# Tuning a minibinder against chorismate mutase

How do you grip a surface where greasy side chains sit among charged and polar ones? This site on chorismate mutase from Bacillota mixes leucine, isoleucine and valine with lysine, glutamate and asparagine. A binder must cover the hydrocarbon while leaving each polar group either a partner or access to water.

Target sequence: MNDLESIRKEIDKVDKEIITLFEKRMDLVKYVVDYKIKNNMKVLDSSRENLIIEKNKNLLQNKEYSQYLEDFFKSLMDISKDIQEKILKENINE

Starting minibinder, 94 residues: SREEEIREARRQIREHLPEVEVQPLDDSASIIDLLTNLVIIVKAAKIIAEADKELLREIIRVLERINARNRRLGGDPRVREAVEAAIRKVEGLL

Computed backbone of the complex, before any changes:
Amino acid sequence: MNDLESIRKEIDKVDKEIITLFEKRMDLVKYVVDYKIKNNMKVLDSSRENLIIEKNKNLLQNKEYSQYLEDFFKSLMDISKDIQEKILKENINE
Amino acid sequence: SREEEIREARRQIREHLPEVEVQPLDDSASIIDLLTNLVIIVKAAKIIAEADKELLREIIRVLERINARNRRLGGDPRVREAVEAAIRKVEGLL
């Protein structure tokens, strides 16, 4: 089916799933930061980021997407760091 | 007990203060580690506030050295804002 409307509806469905997983991921990031603050633990540095990205690229079935997936996870990790910084700054000022 | 809280707070400061003084400031992960240590140090400082004013002054001296080092490295505003907030919080306990 080449109906553009039908294709757009399928993209909308995929986007809803992405949003759900994005919220879940962000909640987990916040939970980890809160846990580490409560236990006086260092927030883990990102020296493992490249290892995580390579692991995730190996999960791809379509290797054509490999570089796009890498860029995607780099962006997610940057967003996660912004949220971590915000939480930590709030804890300093409290 | 109050004495146990003070003893633990001193331990946290002595564990984390040397780390924060030498913390790399050149990437987001290193900045997150710095912010984490600052949260721990400020939290502990509030517990010892009436018991150990000299340790509070030592914390401020270290934080001032971090601020000076940040200026030499380009003056990242994330670091400056967090360190200055921590200094104000600890100064307010004196």

All structures and binding changes here are computed, not measured. Each design modifies the parent sequence, the best one so far, and is compared with it.

## K43E

What happens when a charge on binder helix 2 is reversed?

Result: K43E is predicted to destabilize the complex. Binder K43 hydrogen-bonds to target N40 and the backbone of target I37. Glutamate cannot donate such bonds, a likely cause, although this design cannot be placed reliably on the target.

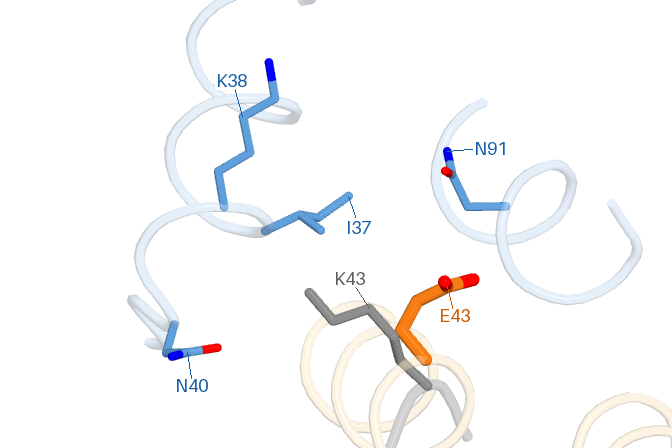
K43E near target I37, K38, N40 and N91, with the old side chain gray, the new one orange and target residues blue. Dashes in these pictures mark polar contacts in a single prediction; a bond that most other predictions lack is treated as absent in the text.

## A82F

How does an aromatic ring fare on helix 4?

Result: A82F outperforms in silico and becomes the parent sequence. Alanine only grazes target I92, whereas phenylalanine lies against target L88, K89 and I92. Covering this hydrocarbon probably outweighs the losses elsewhere, which include the salt bridge from binder R78 to target E85.

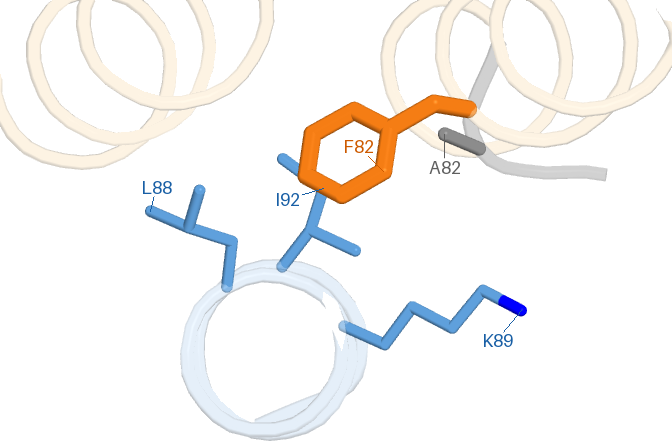
A82F with target L88, K89 and I92.

## D33N, L35T, K46Y and F82E

What do three helix 2 substitutions and a glutamate on helix 4 do together?

Result: The design underperforms badly in silico. In the parent sequence, D33 hydrogen-bonds to target S46, K46 to the backbone of target E94, and L35 and F82 both touch target L88. Making the last two binder residues polar is a plausible cost, but the new binding geometry is uncertain and no substitution is isolated.

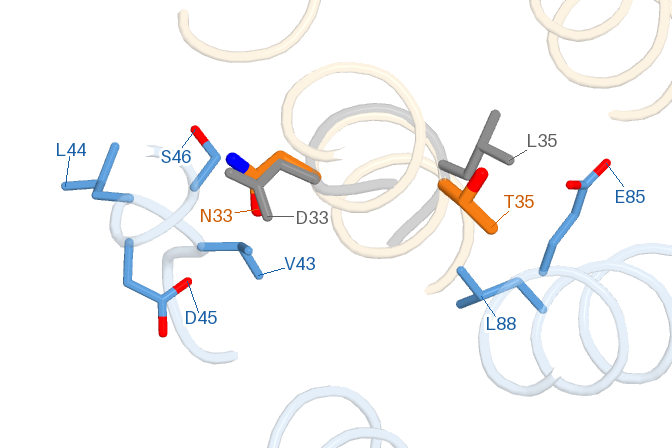
D33N and L35T overlaid on the parent pose, near target V43, S46, E85 and L88.

## H16L, D33E, N37G and V42A

What comes of changing helices 1 and 2 at once?

Result: The set is predicted to destabilize the complex greatly, and no dependable arrangement emerges. H16L removes a side chain that hydrogen-bonds to the backbone of target N40. N37G and V42A trim residues touching target V43 and I92 respectively, while D33E lengthens the partner of target S46. Any of these could contribute.

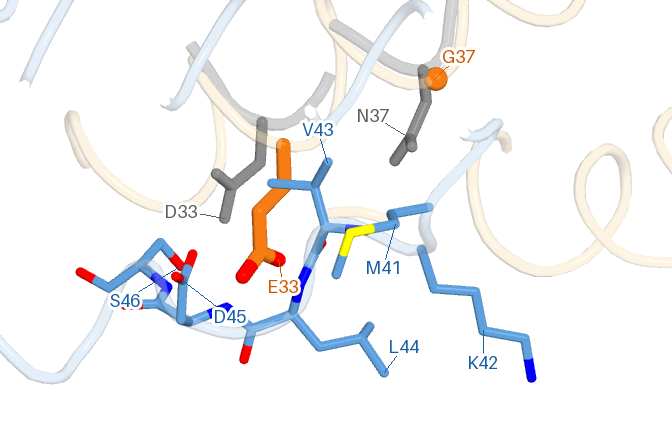
D33E and N37G overlaid on the parent pose, beside target residues M41 through S46.

## V42A

What does this helix 2 substitution do alone?

Result: V42A underperforms the parent sequence in silico. Valine rests against target I92, which alanine hardly reaches, suggesting that the two extra methyl groups provide useful cover. Binder K43 also loses its hydrogen bond to target N40, though binder R78 regains its salt bridge.

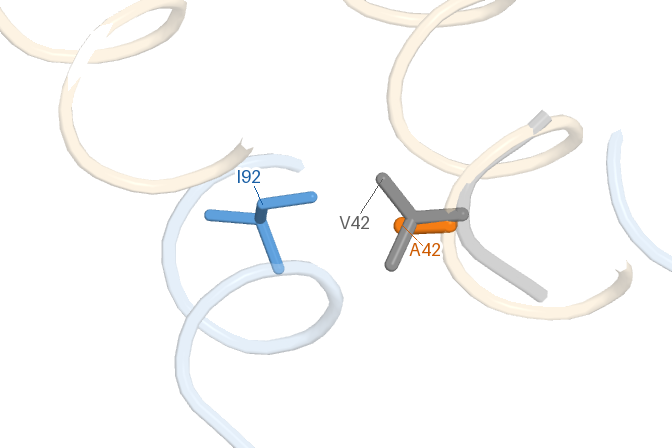
V42A beside target I92.

## D33E

Does one extra methylene on helix 2 matter?

Result: D33E is predicted to destabilize the complex. Both acids touch target V43 and hydrogen-bond to target S46, so the local contacts do not explain the outcome. A lost contact between binder L35 and target L88 may play a part.

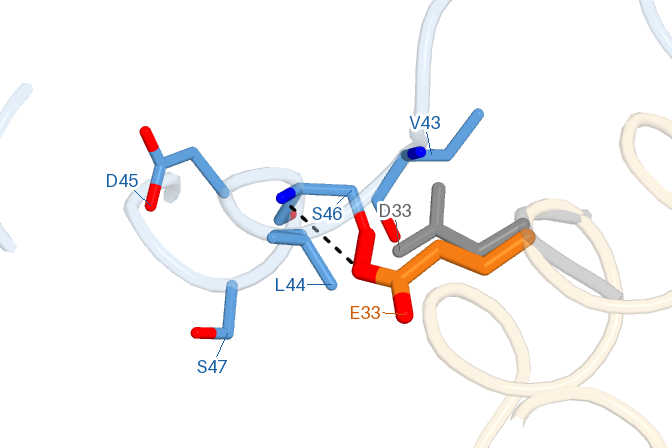
D33E with target residues V43 through S47.

## L35F

How does phenylalanine compare with leucine on helix 2?

Result: L35F is predicted to stabilize the complex and is carried forward. The ring keeps leucine's contact with target L88 and also reaches target E85, which again forms a salt bridge with binder R78. The broader coverage plausibly compensates for binder V39 losing touch with target L88.

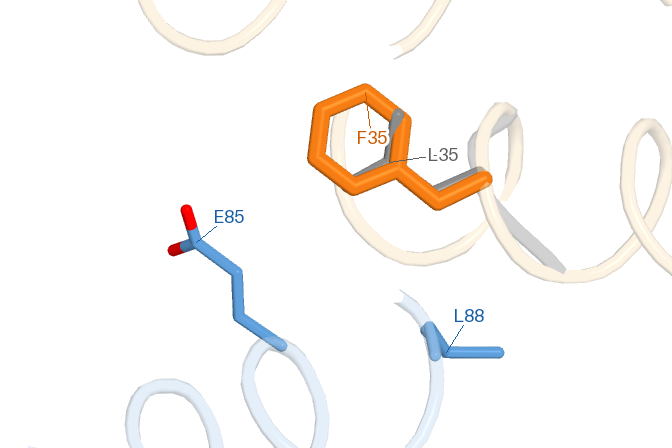
L35F with target E85 and L88.

## R78Y

What if tyrosine replaces an arginine on helix 4?

Result: In silico, R78Y underperforms by a wide margin. Arginine forms a salt bridge with target E85, while tyrosine finds no lasting contact with the target. A positive charge appears valuable here, and a neutral ring cannot supply it.

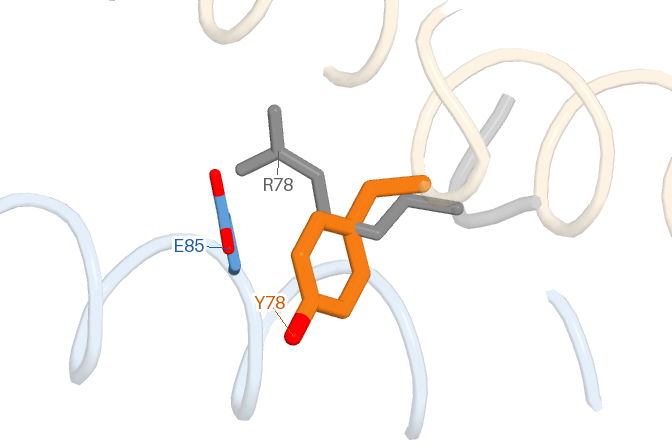
R78Y near target E85.

## E19F, A29T, I32E and K89T

How do substitutions spread over helices 1, 2 and 4 add up?

Result: Together they are predicted to destabilize the complex severely. In the parent sequence, E19 pairs with target K42, A29 touches target S46, and binder K89 hydrogen-bonds to the backbone of target N93 and E94. Binder I32 nestles among target K81, Q84, E85 and L88, where a partly buried acid could be costly. That remains a guess, since the substitutions come together and the new placement is unreliable.

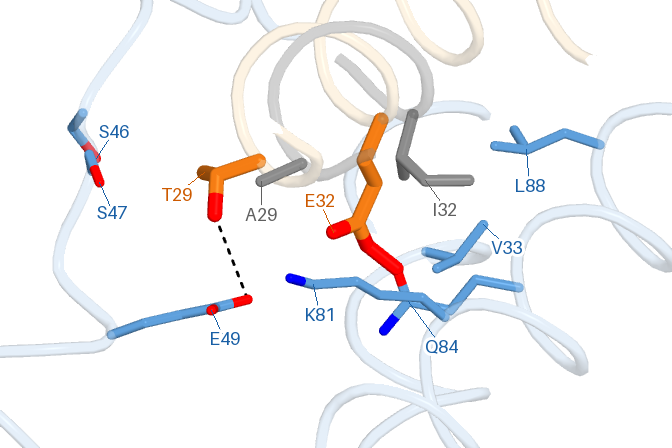
I32E and A29T with target S46, E49, K81, Q84 and L88.

## T36W

What does the largest side chain do in the middle of helix 2?

Result: T36W heavily underperforms in silico. Threonine touches target V43. Tryptophan instead reaches target V33, K36, I37 and L88 and hydrogen-bonds to target Q84. Meanwhile, binder Q12, H16 and E19 lose contacts with target N40 and K42. The bulky ring may gain its own contacts by levering helix 1 away from that loop.

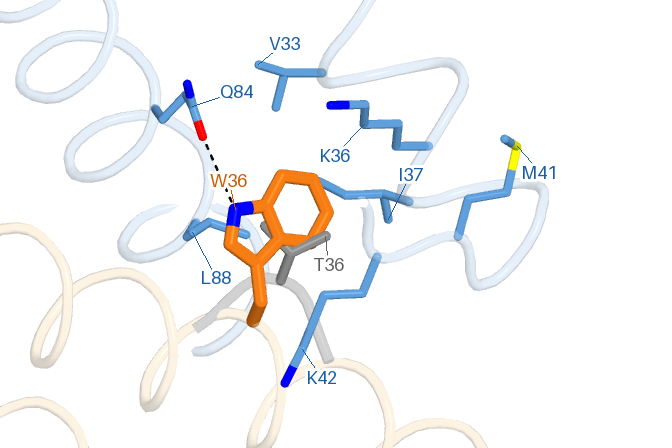
T36W among target V33, K36, I37, Q84 and L88.

## V39L, I40T, R78Y and K89R

What follows from two substitutions each on helices 2 and 4?

Result: Strong destabilization of the complex is predicted, with no trustworthy binding geometry. In the parent sequence, V39 and I40 both meet target I37, and binder K89 holds the backbone at the target's end. R78Y is already very costly alone, so this design says little about the other three.

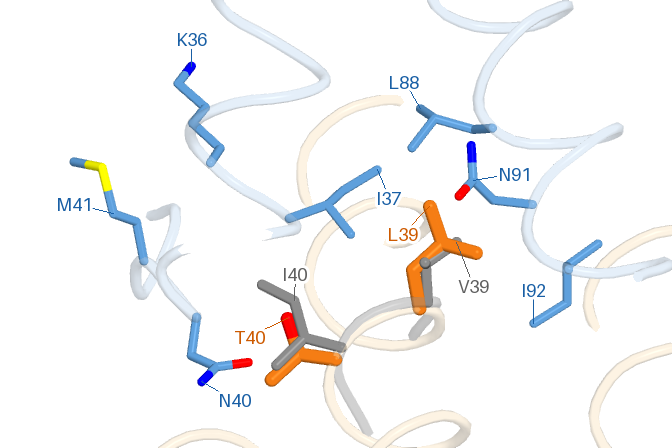
V39L and I40T overlaid on the parent pose, near target I37, N40, N91 and I92.

## A44L

What happens when a helix 2 alanine grows into leucine?

Result: A44L outperforms in silico and joins the parent sequence. Alanine has no persistent target contact, but leucine reaches target N40. Binder Q12 gains a hydrogen bond to that asparagine, binder K43 gains one to the backbone of target K38, and binder E15 pairs with target K42. Binder K46 loses its bond to target E94. The benefit may come from better seating around the loop.

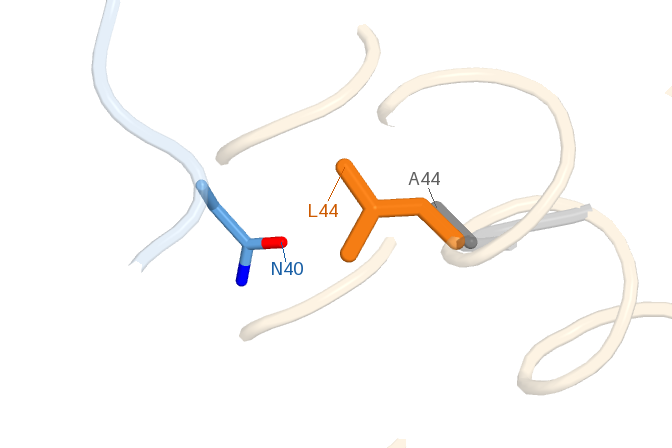
A44L beside target N40.

## E19L, A29S, D33E and N37G

How does one substitution on helix 1 combine with three on helix 2?

Result: The combination is predicted to stabilize the complex, and all four are kept. Where alanine makes only glancing contacts, the hydroxyl of binder S29 hydrogen-bonds to target E49 and K81. Position 33 trades contact with target V43 for a salt bridge to target K36. Binder L19 still meets target K42 but not target L44, and G37 scarcely reaches target V43.

Elsewhere, binder H16 gains a bond to the backbone of target M41, while binder E15 and L44 lose their contacts. D33E underperforms alone in an earlier parent sequence, so either its effect depends on context or its companions outweigh it.

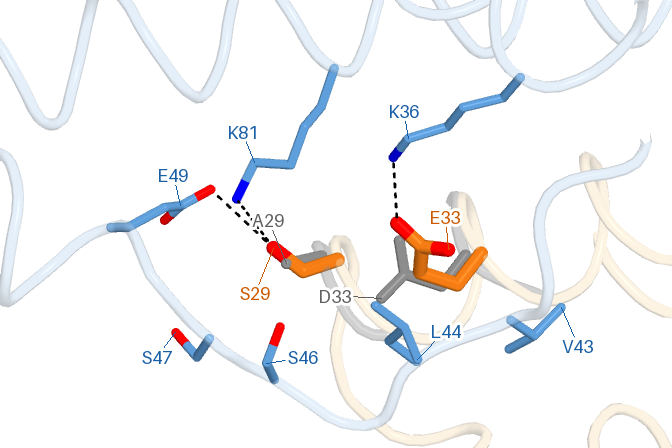
D33E and A29S with target K36, V43, S46, E49 and K81.

## E64Q

What is the effect of removing a charge from helix 3?

Result: E64Q leaves predicted stability essentially unchanged and is not kept. Neither side chain makes sustained contact with the target, which probably explains the tie.

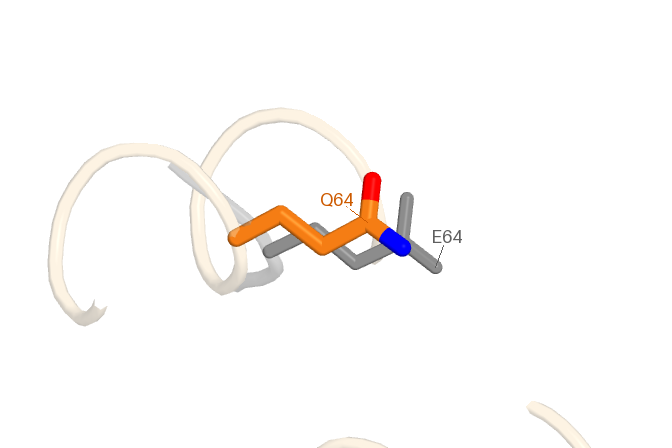
E64Q, with no target residue close enough to draw.

## Q23T

How does a shorter side chain behave in a binder loop?

Result: Q23T roughly matches the parent sequence in silico, so glutamine stays. Its contact with target V43 fades with threonine, and binder H16 loses its bond to the backbone of target M41. Both interactions seem to be minor contributors.

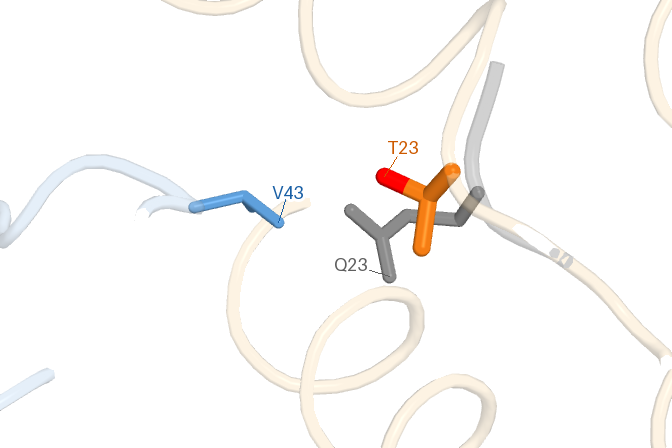
Q23T beside target V43.

## D76N

What if a loop aspartate becomes an amide?

Result: D76N is about neutral in silico and is not adopted. Neither residue steadily engages the target. Binder E15 regains a salt bridge to target K42 and binder S28 hydrogen-bonds to target K81, without evident benefit.

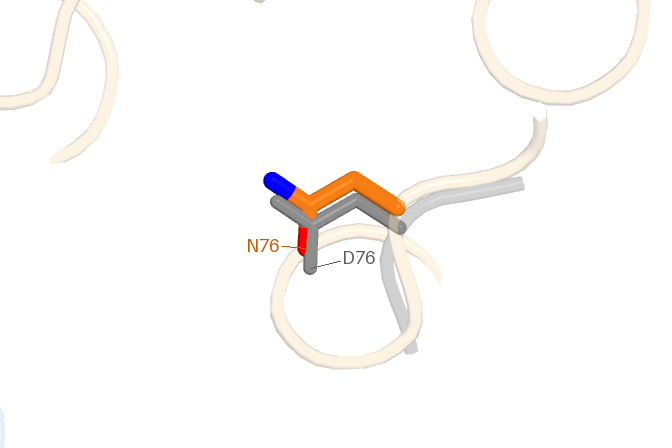
D76N, with no target residue within drawing distance.

## F82G

What happens when this helix 4 position has no side chain?

Result: F82G is predicted to destabilize the complex sharply. The ring covers target L88, K89 and I92, while glycine only skims I92. Binder V42 and A85 also lose that isoleucine, although binder L38 picks it up. As with alanine, too little hydrophobic cover is the likely problem, and glycine may also loosen the helix.

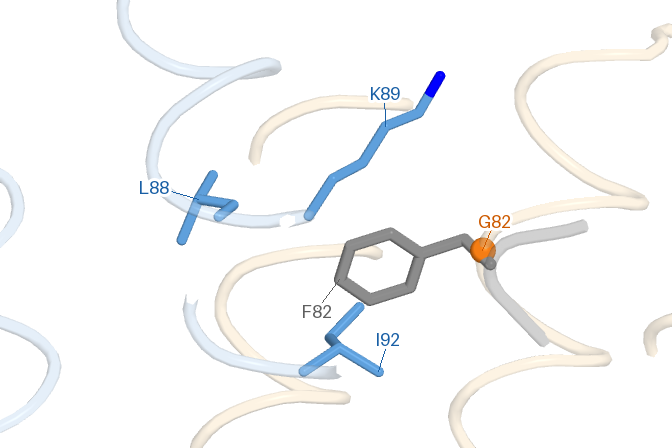
F82G with target L88, K89 and I92.

## The final design

The best design carries E19L, A29S, D33E, L35F, N37G, A44L and A82F. It far outperforms the starting sequence in silico, and its interface is predicted with confidence.

Final sequence: SREEEIREARRQIREHLPLVEVQPLDDSSSIIELFTGLVIIVKLAKIIAEADKELLREIIRVLERINARNRRLGGDPRVREFVEAAIRKVEGLL

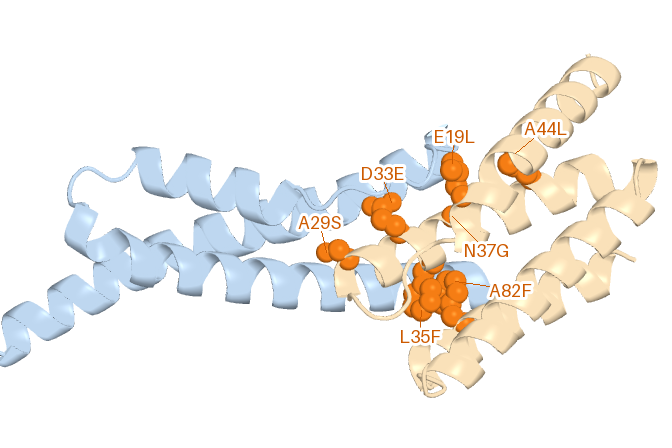
The whole final complex, with the target pale blue, the binder pale orange and side chains that differ from the start as orange spheres.

## What this target wants

The predictions favor hydrophobic cover over target L88 and I92. Phenylalanines at binder positions 35 and 82 each help as single substitutions, and valine does better than alanine at 42. Binder I32, V39 and I40 extend the nonpolar face, the last two reaching target I37.

Around that face, they favor matched polar partners: binder R78 for target E85, and a donor such as binder K43 for target N40 and the nearby backbone. Binder Q12 and H16 also hold that loop, and binder K89 meets the target's end. Leucine is preferred to alanine at binder position 44. Binder S29 and E33 find polar partners, but are supported only as a group with L19 and G37.

The predictions argue against shrinking binder position 82, reversing the charge at 43, putting tyrosine at 78 or placing tryptophan at 36. That tryptophan offers the broadest lesson: a side chain can gain contacts while the modelled complex as a whole gets worse.